A nanobody and its variants against a BolA family regulator

The starting design is a nanobody directed at a BolA family transcriptional regulator from Gammaproteobacteria, and it has no reliably predicted way of sitting on that target. All structures and binding outcomes here are computed rather than measured.

Target: MRMDYYSDQIEKAITGAKADVTGDGSKFEALVISDSFNSLSTLKRHKLVYAVLDEHIKTGAIHALSIKAFTADEWRDKQSAS

Starting design: EVQLLESGGGEVQPGGSLRLSCAASGFTFSDAIMSWYRQAPGKQREWVSTIIDPDLIRYAESVKGRFTISRDNAKNTLYLQMSSLRAEDTAVYYCAAWGTLGDRYVLSNYWGQGTLVTVKP

This is the structural model for those sequences.
Amino acid sequence: MRMDYYSDQIEKAITGAKADVTGDGSKFEALVISDSFNSLSTLKRHKLVYAVLDEHIKTGAIHALSIKAFTADEWRDKQSAS
Amino acid sequence: EVQLLESGGGEVQPGGSLRLSCAASGFTFSDAIMSWYRQAPGKQREWVSTIIDPDLIRYAESVKGRFTISRDNAKNTLYLQMSSLRAEDTAVYYCAAWGTLGDRYVLSNYWGQGTLVTVKP
Repeated sequence: MRMDYYSDQIEKAITGAKADVTGDGSKFEALVISDSFNSLSTLKRHKLVYAVLDEHIKTGAIHALSIKAFTADEWRDKQSAS
Repeated sequence: EVQLLESGGGEVQPGGSLRLSCAASGFTFSDAIMSWYRQAPGKQREWVSTIIDPDLIRYAESVKGRFTISRDNAKNTLYLQMSSLRAEDTAVYYCAAWGTLGDRYVLSNYWGQGTLVTVKP
């Protein structure tokens, strides 16, 4: 199930991002692709996405979040390798 | 198993200072996003502060400028330095963790027993 509201929040907050947030109402997964992640570690990228959704996490609307964060080149390379 | 053990509470005069600690185990502490919450008797739990990353620290407006959150990843310990304490800061303080087990599973809202901070009237 796609969560367009959360995807839109990420895309508005992270420059140039494309985001796809899916979930079952309890656990969510966010795929975020942005060149603003360039030179950032995976952990730092995850924390930036967390910061966008923090208002929803601290209120309890999001109980668990798994994040996958790539640059455009990284995403393209992942798609080509398969 | 995840364990969070708060300590450092006590009685203090208005304007005083305390440093709270939260010892953590059972997850990769250095990867976790850590928060402090507090609950006064008969009131709802209130968010106090979150440390997302050294450059991403957030505070509730009511404590901004008076409280400082920090962490020591080598000791698996979260801290809250409280200063300029007021009567309305009286509460049981809890720490919470988010982001354990790598990036696929999040352990949030785990609480210890809490540590009581009493600011004398």

Numbering is sequential along each chain, not by an antibody scheme. Every change is in the binder, and each mutant is compared with its parent, the best design up to that point.

For this binder, D103N/R104E/Y105E is predicted to hinder binding. It rearranges the charges of CDR3 and removes an aromatic ring, but neither mutant nor parent is placed firmly enough for contacts to explain the loss.

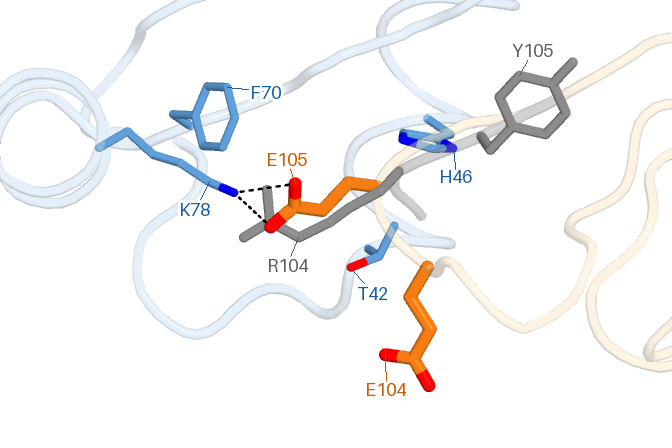
R104E and Y105E near target T42, H46, F70 and K78, with the parent overlaid on the mutant's pose, old side chains gray, new ones orange and target residues blue. Each close-up shows one of several predicted models, with close polar atoms joined by dashes; only those that persist from model to model count as bonds in the text.

After R58Y/W98F/V106I, predicted affinity decreases. CDR2 gives up a positive charge, while CDR3 gets a smaller ring and a slightly larger aliphatic side chain. The pose remains uncertain, and the three effects cannot be separated.

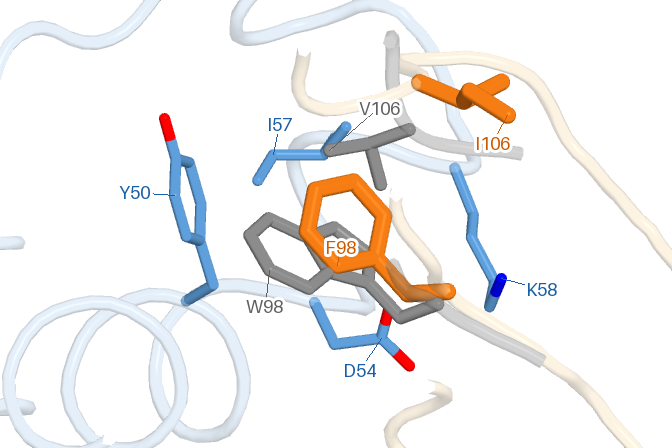
W98F and V106I near target Y50, D54, I57 and K58, with the parent overlaid.

The expected effect of D31M/I52Q/R104H is weaker binding. All three CDRs change, losing an acid, a branched hydrophobe and an arginine respectively, with no dependable interface to show which matters.

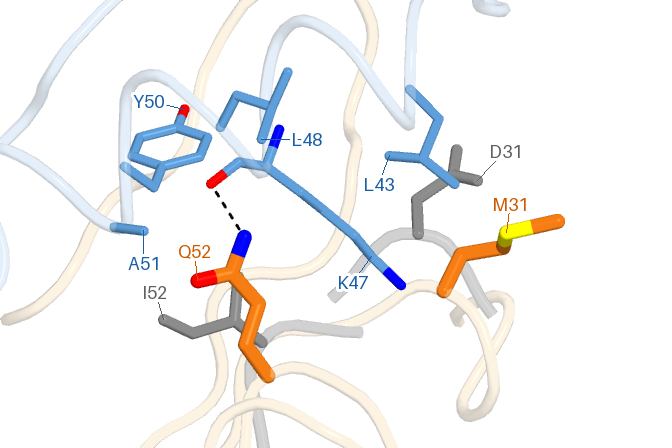
D31M and I52Q with target L43, K47, Y50 and A51.

Y105E alone is a predicted setback. In this CDR3 position, either losing the ring or adding a negative charge could be the cost.

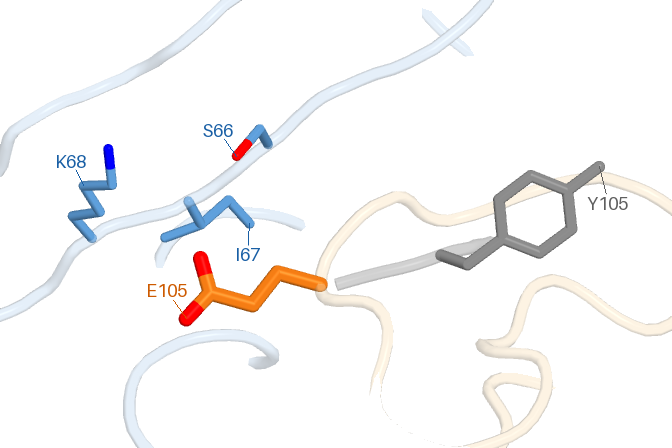
Y105E near target S66, I67 and K68, with the parent overlaid.

With R104K/Y105N, modelled binding worsens. Lysine keeps the positive charge and asparagine is neutral, so a preference for the ring at 105 would fit, though there are no trustworthy contacts to confirm it.

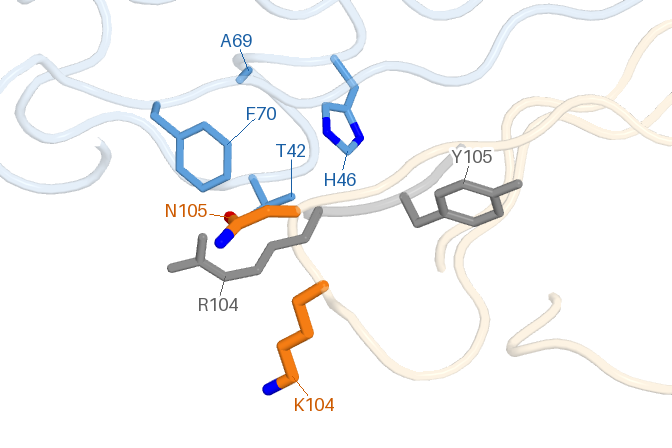
R104K and Y105N near target T42, H46, A69 and F70, with the parent overlaid.

In this parent, V106N is computed to hinder binding. A small CDR3 hydrophobe becomes a polar amide, and the unsettled pose leaves its surroundings unknown.

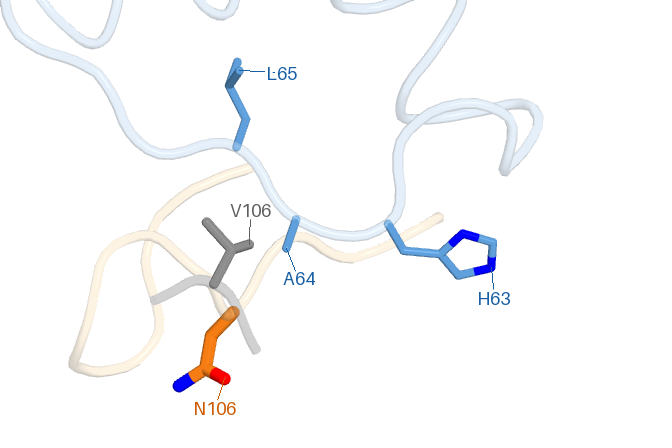
V106N with target H63, A64 and L65.

Following D53N/D55F, predicted affinity falls. CDR2 loses two negative charges, one to an amide and one to a bulky ring. Their partners, if any, cannot be assigned in these models.

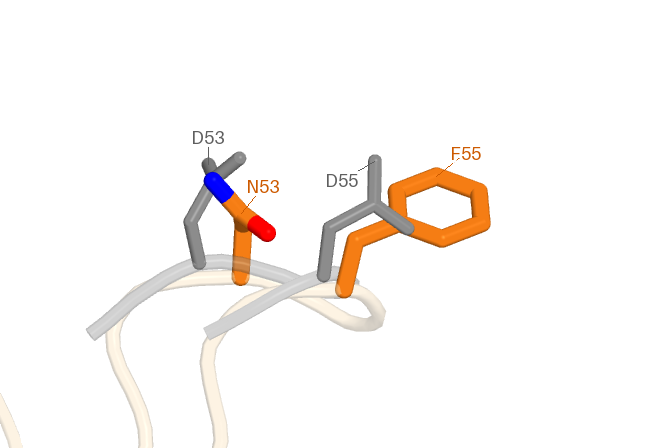
D53N and D55F with the parent overlaid and no target residue near enough to draw.

Y105E/V106D/S108F is expected to weaken binding. It puts adjacent acids and a phenylalanine into CDR3, still without a defined pose. Y105E is unfavorable alone, so this says little about its companions.

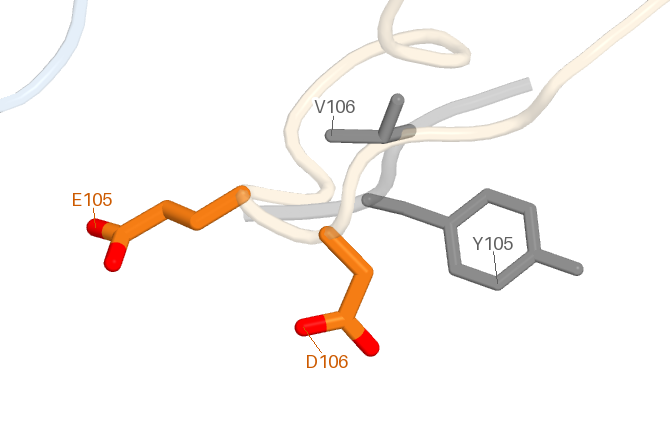
Y105E and V106D with the parent overlaid and no target residue in range.

D103N on its own is a computed setback. Asparagine keeps roughly the shape of aspartate, which suggests that the charge matters here, although the structures do not show why.

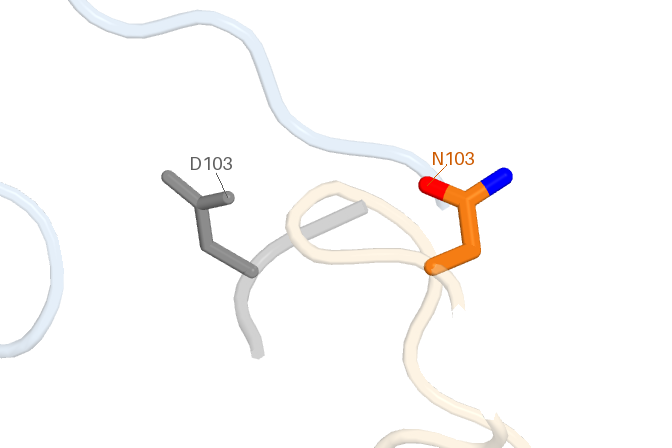
D103N with the parent overlaid and no target residue nearby.

As for R58N/D103S/V106F, predicted binding worsens. Two charged side chains become smaller neutral ones, and 106 gains bulk. No clear binding mode emerges, and the starting design remains the parent.

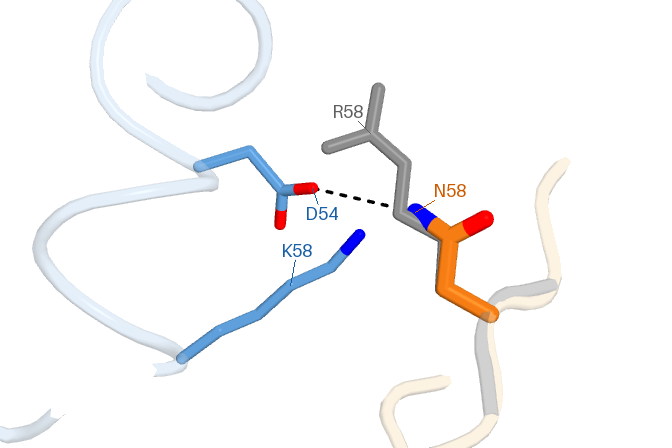
R58N near target D54 and K58, with the parent overlaid.

S30Q/I33E/R104E is predicted to hinder binding. It lengthens one CDR1 side chain, makes another acidic and reverses a CDR3 charge. The placement is too doubtful to tie the loss to any contact.

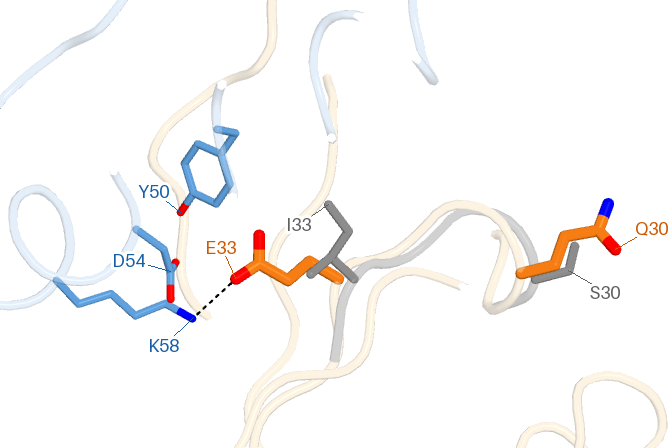
S30Q and I33E near target Y50, D54 and K58, with the parent overlaid.

After R104G/L107Y, predicted affinity increases greatly, and this mutant becomes the parent. The binder now has a well-defined pose. Its Y107 packs against target H46 and I67, hydrogen-bonds to H46, and pairs backbone to backbone with L65 on a target strand. Binder G104 makes no lasting contact with the target.

Tyrosine offers a flat ring and a hydroxyl that leucine lacks, which plausibly suits a site shared between a helix histidine and a strand isoleucine. Glycine could also help by freeing the loop to bend, so the credit belongs to the pair.

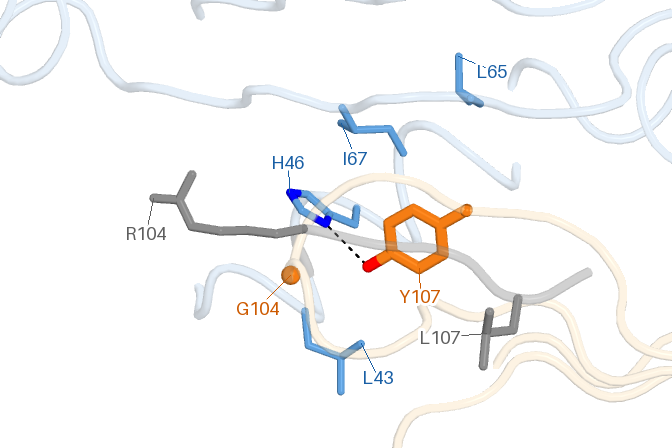
R104G and L107Y near target L43, H46, L65 and I67, with the previous parent overlaid.

The expected effect of V106M/S108V is weaker binding. Binder V106 only grazes target L65 and S66, whereas methionine lies against both and against A64. Meanwhile binder S108 rests on target A64, but valine merely brushes that residue and H63. The looser fit at 108 may outweigh the added packing, or methionine may be a poor match for this partly polar stretch.

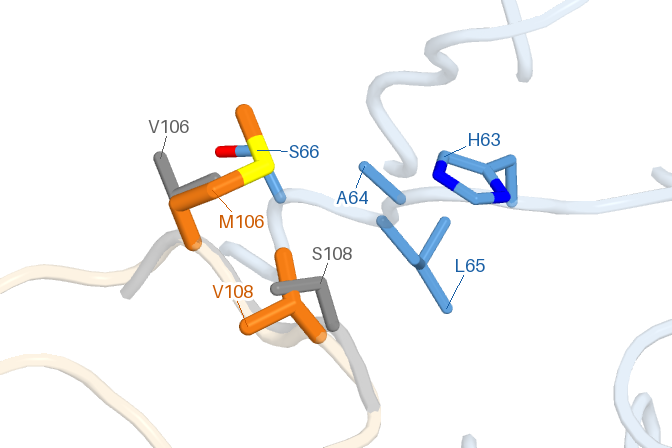
V106M and S108V with target H63, A64, L65 and S66.

D31Y is a large predicted setback. In the parent, this CDR1 aspartate sits against L43 on a target helix, and with tyrosine the binder has no reliable pose at all. A ring might seem a natural partner for leucine, but there may be too little room for it.

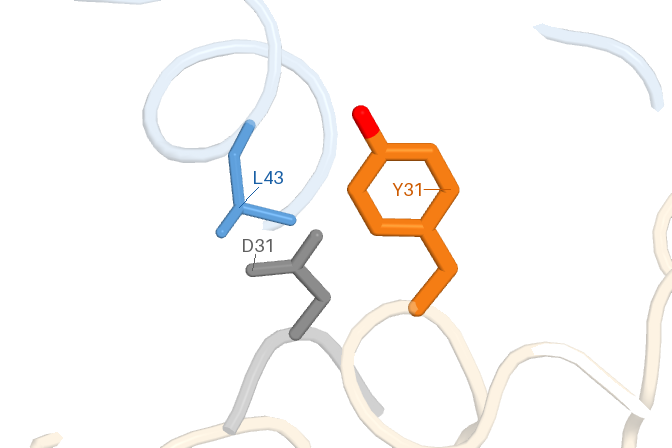
D31Y with target L43.

With V106N, now made in the R104G/L107Y background, modelled binding improves, and the change is kept. Where valine made only glancing contact with target L65 and S66, asparagine hydrogen-bonds to S66. Binder W98 also gains packing against target A64. The same change was unfavorable in the starting design, so the amide probably pays off only once CDR3 is held beside a hydrogen-bonding partner.

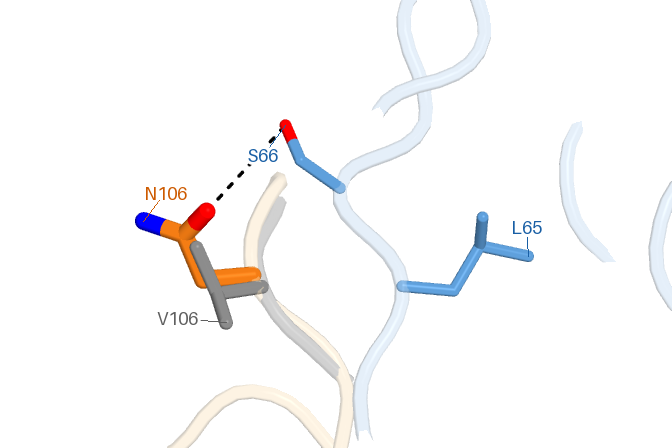
V106N with target L65 and S66.

For this binder, R58Y/Y107K is predicted to hinder binding severely, and the defined pose is lost. In the parent, binder R58 forms a salt bridge with target D54, hydrogen-bonds to the backbone of target A51, and packs along both. Tyrosine cannot supply that charge. Lysine at 107, in turn, lacks the ring that lies against target H46 and I67. Either loss could be responsible.

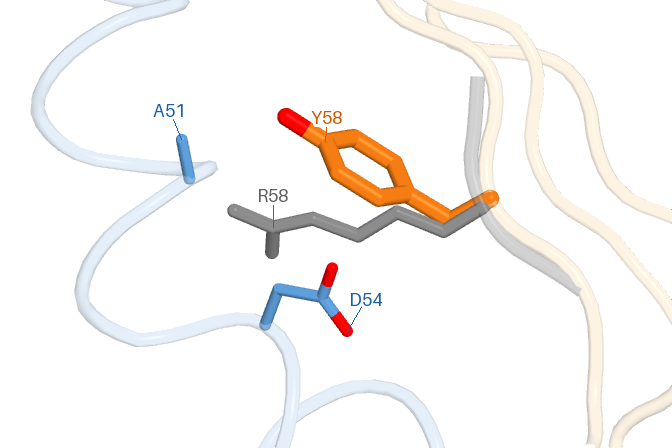
R58Y near target A51 and D54, with the mutant overlaid on the parent's pose.

Following I33L, predicted affinity drops sharply. The CDR1 isoleucine packs against target K47 and Y50, while leucine keeps only Y50. CDR2 suffers too: binder T50 comes off target Y50, binder D53 loses its salt bridge to target K44, and binder R58 loses its hydrogen bond to the target A51 backbone.

New hydrogen bonds do form, from the backbones of binder S30 and D31 to target K47 and Y50 respectively, and from binder Y37 to the target K58 backbone, but they evidently do not compensate. Moving a single methyl branch appears to shift how the binder sits on the helix.

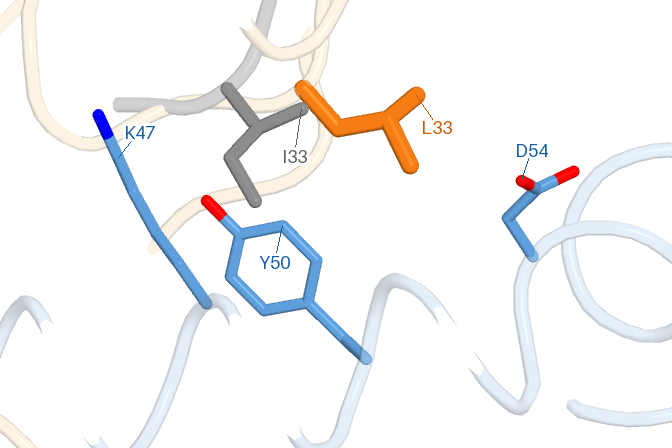
I33L with target K47, Y50 and D54.

L56E/G104R/S108R is expected to strengthen binding, and all three changes are carried forward. The contacts do not explain the gain: before and after, binder position 56 skims target A51, 104 skims target H46, and 108 packs against target A64. Longer-range electrostatics or loop shape could contribute, but no single change can take the credit.

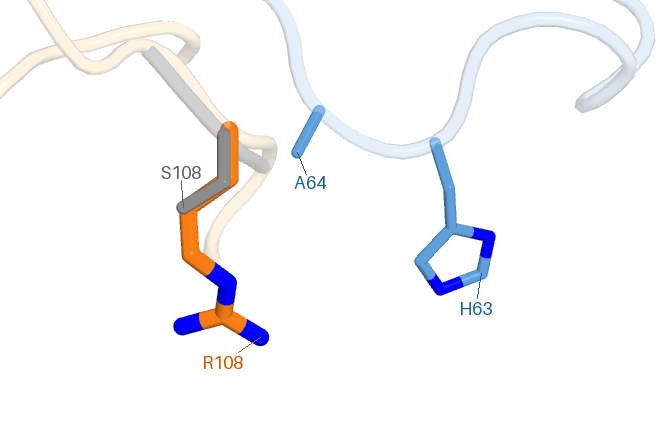
S108R with target H63 and A64.

This last mutant is the best design overall, with a confidently modelled interface and far better predicted binding than the start. It differs from the start by L56E/V106N/L107Y/S108R. Position 104 is back to arginine, so glycine is not needed to hold the pose in this background.

Final design: EVQLLESGGGEVQPGGSLRLSCAASGFTFSDAIMSWYRQAPGKQREWVSTIIDPDEIRYAESVKGRFTISRDNAKNTLYLQMSSLRAEDTAVYYCAAWGTLGDRYNYRNYWGQGTLVTVKP

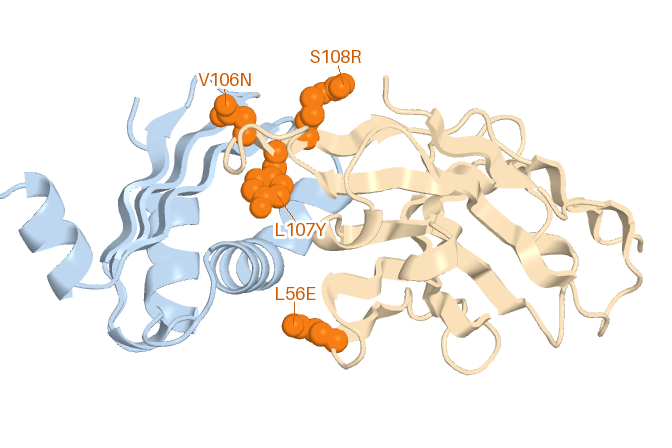
The final complex, with the target pale blue, the binder pale orange and side chains that differ from the start as orange spheres.

The predictions favor a binder that holds both the target's strand and its neighboring helical surface. Along the strand, CDR3 pairs backbone to backbone, binder Y105 with target I67 and binder Y107 with target L65. The favored side chains are tyrosine at 107 against target H46 and I67, tyrosine at 105 against target K68 and, once the loop is seated, asparagine at 106 to bond with target S66. Binder R108 rests on target A64, and the broad ring of binder W98 spans target Y50, I57 and L65.

On the helical surface, the models favor closely fitted hydrophobes flanked by complementary charges. Binder I33 and I52 pack against target K47 and Y50, with the compact binder D31 beside target L43. An acid at binder 53 pairs with target K44 and K47, an arginine at binder 58 pairs with target D54, and the framework aromatics Y37 and W47 lie against target K58.

The predictions argue against a bulky ring at binder 31, leucine at 33, asparagine at 103, an acid at 105, and giving up R58 and Y107 together. Added hydrophobicity is not enough by itself, and this target appears to reward precise side-chain shape and polar groups that have a partner within reach.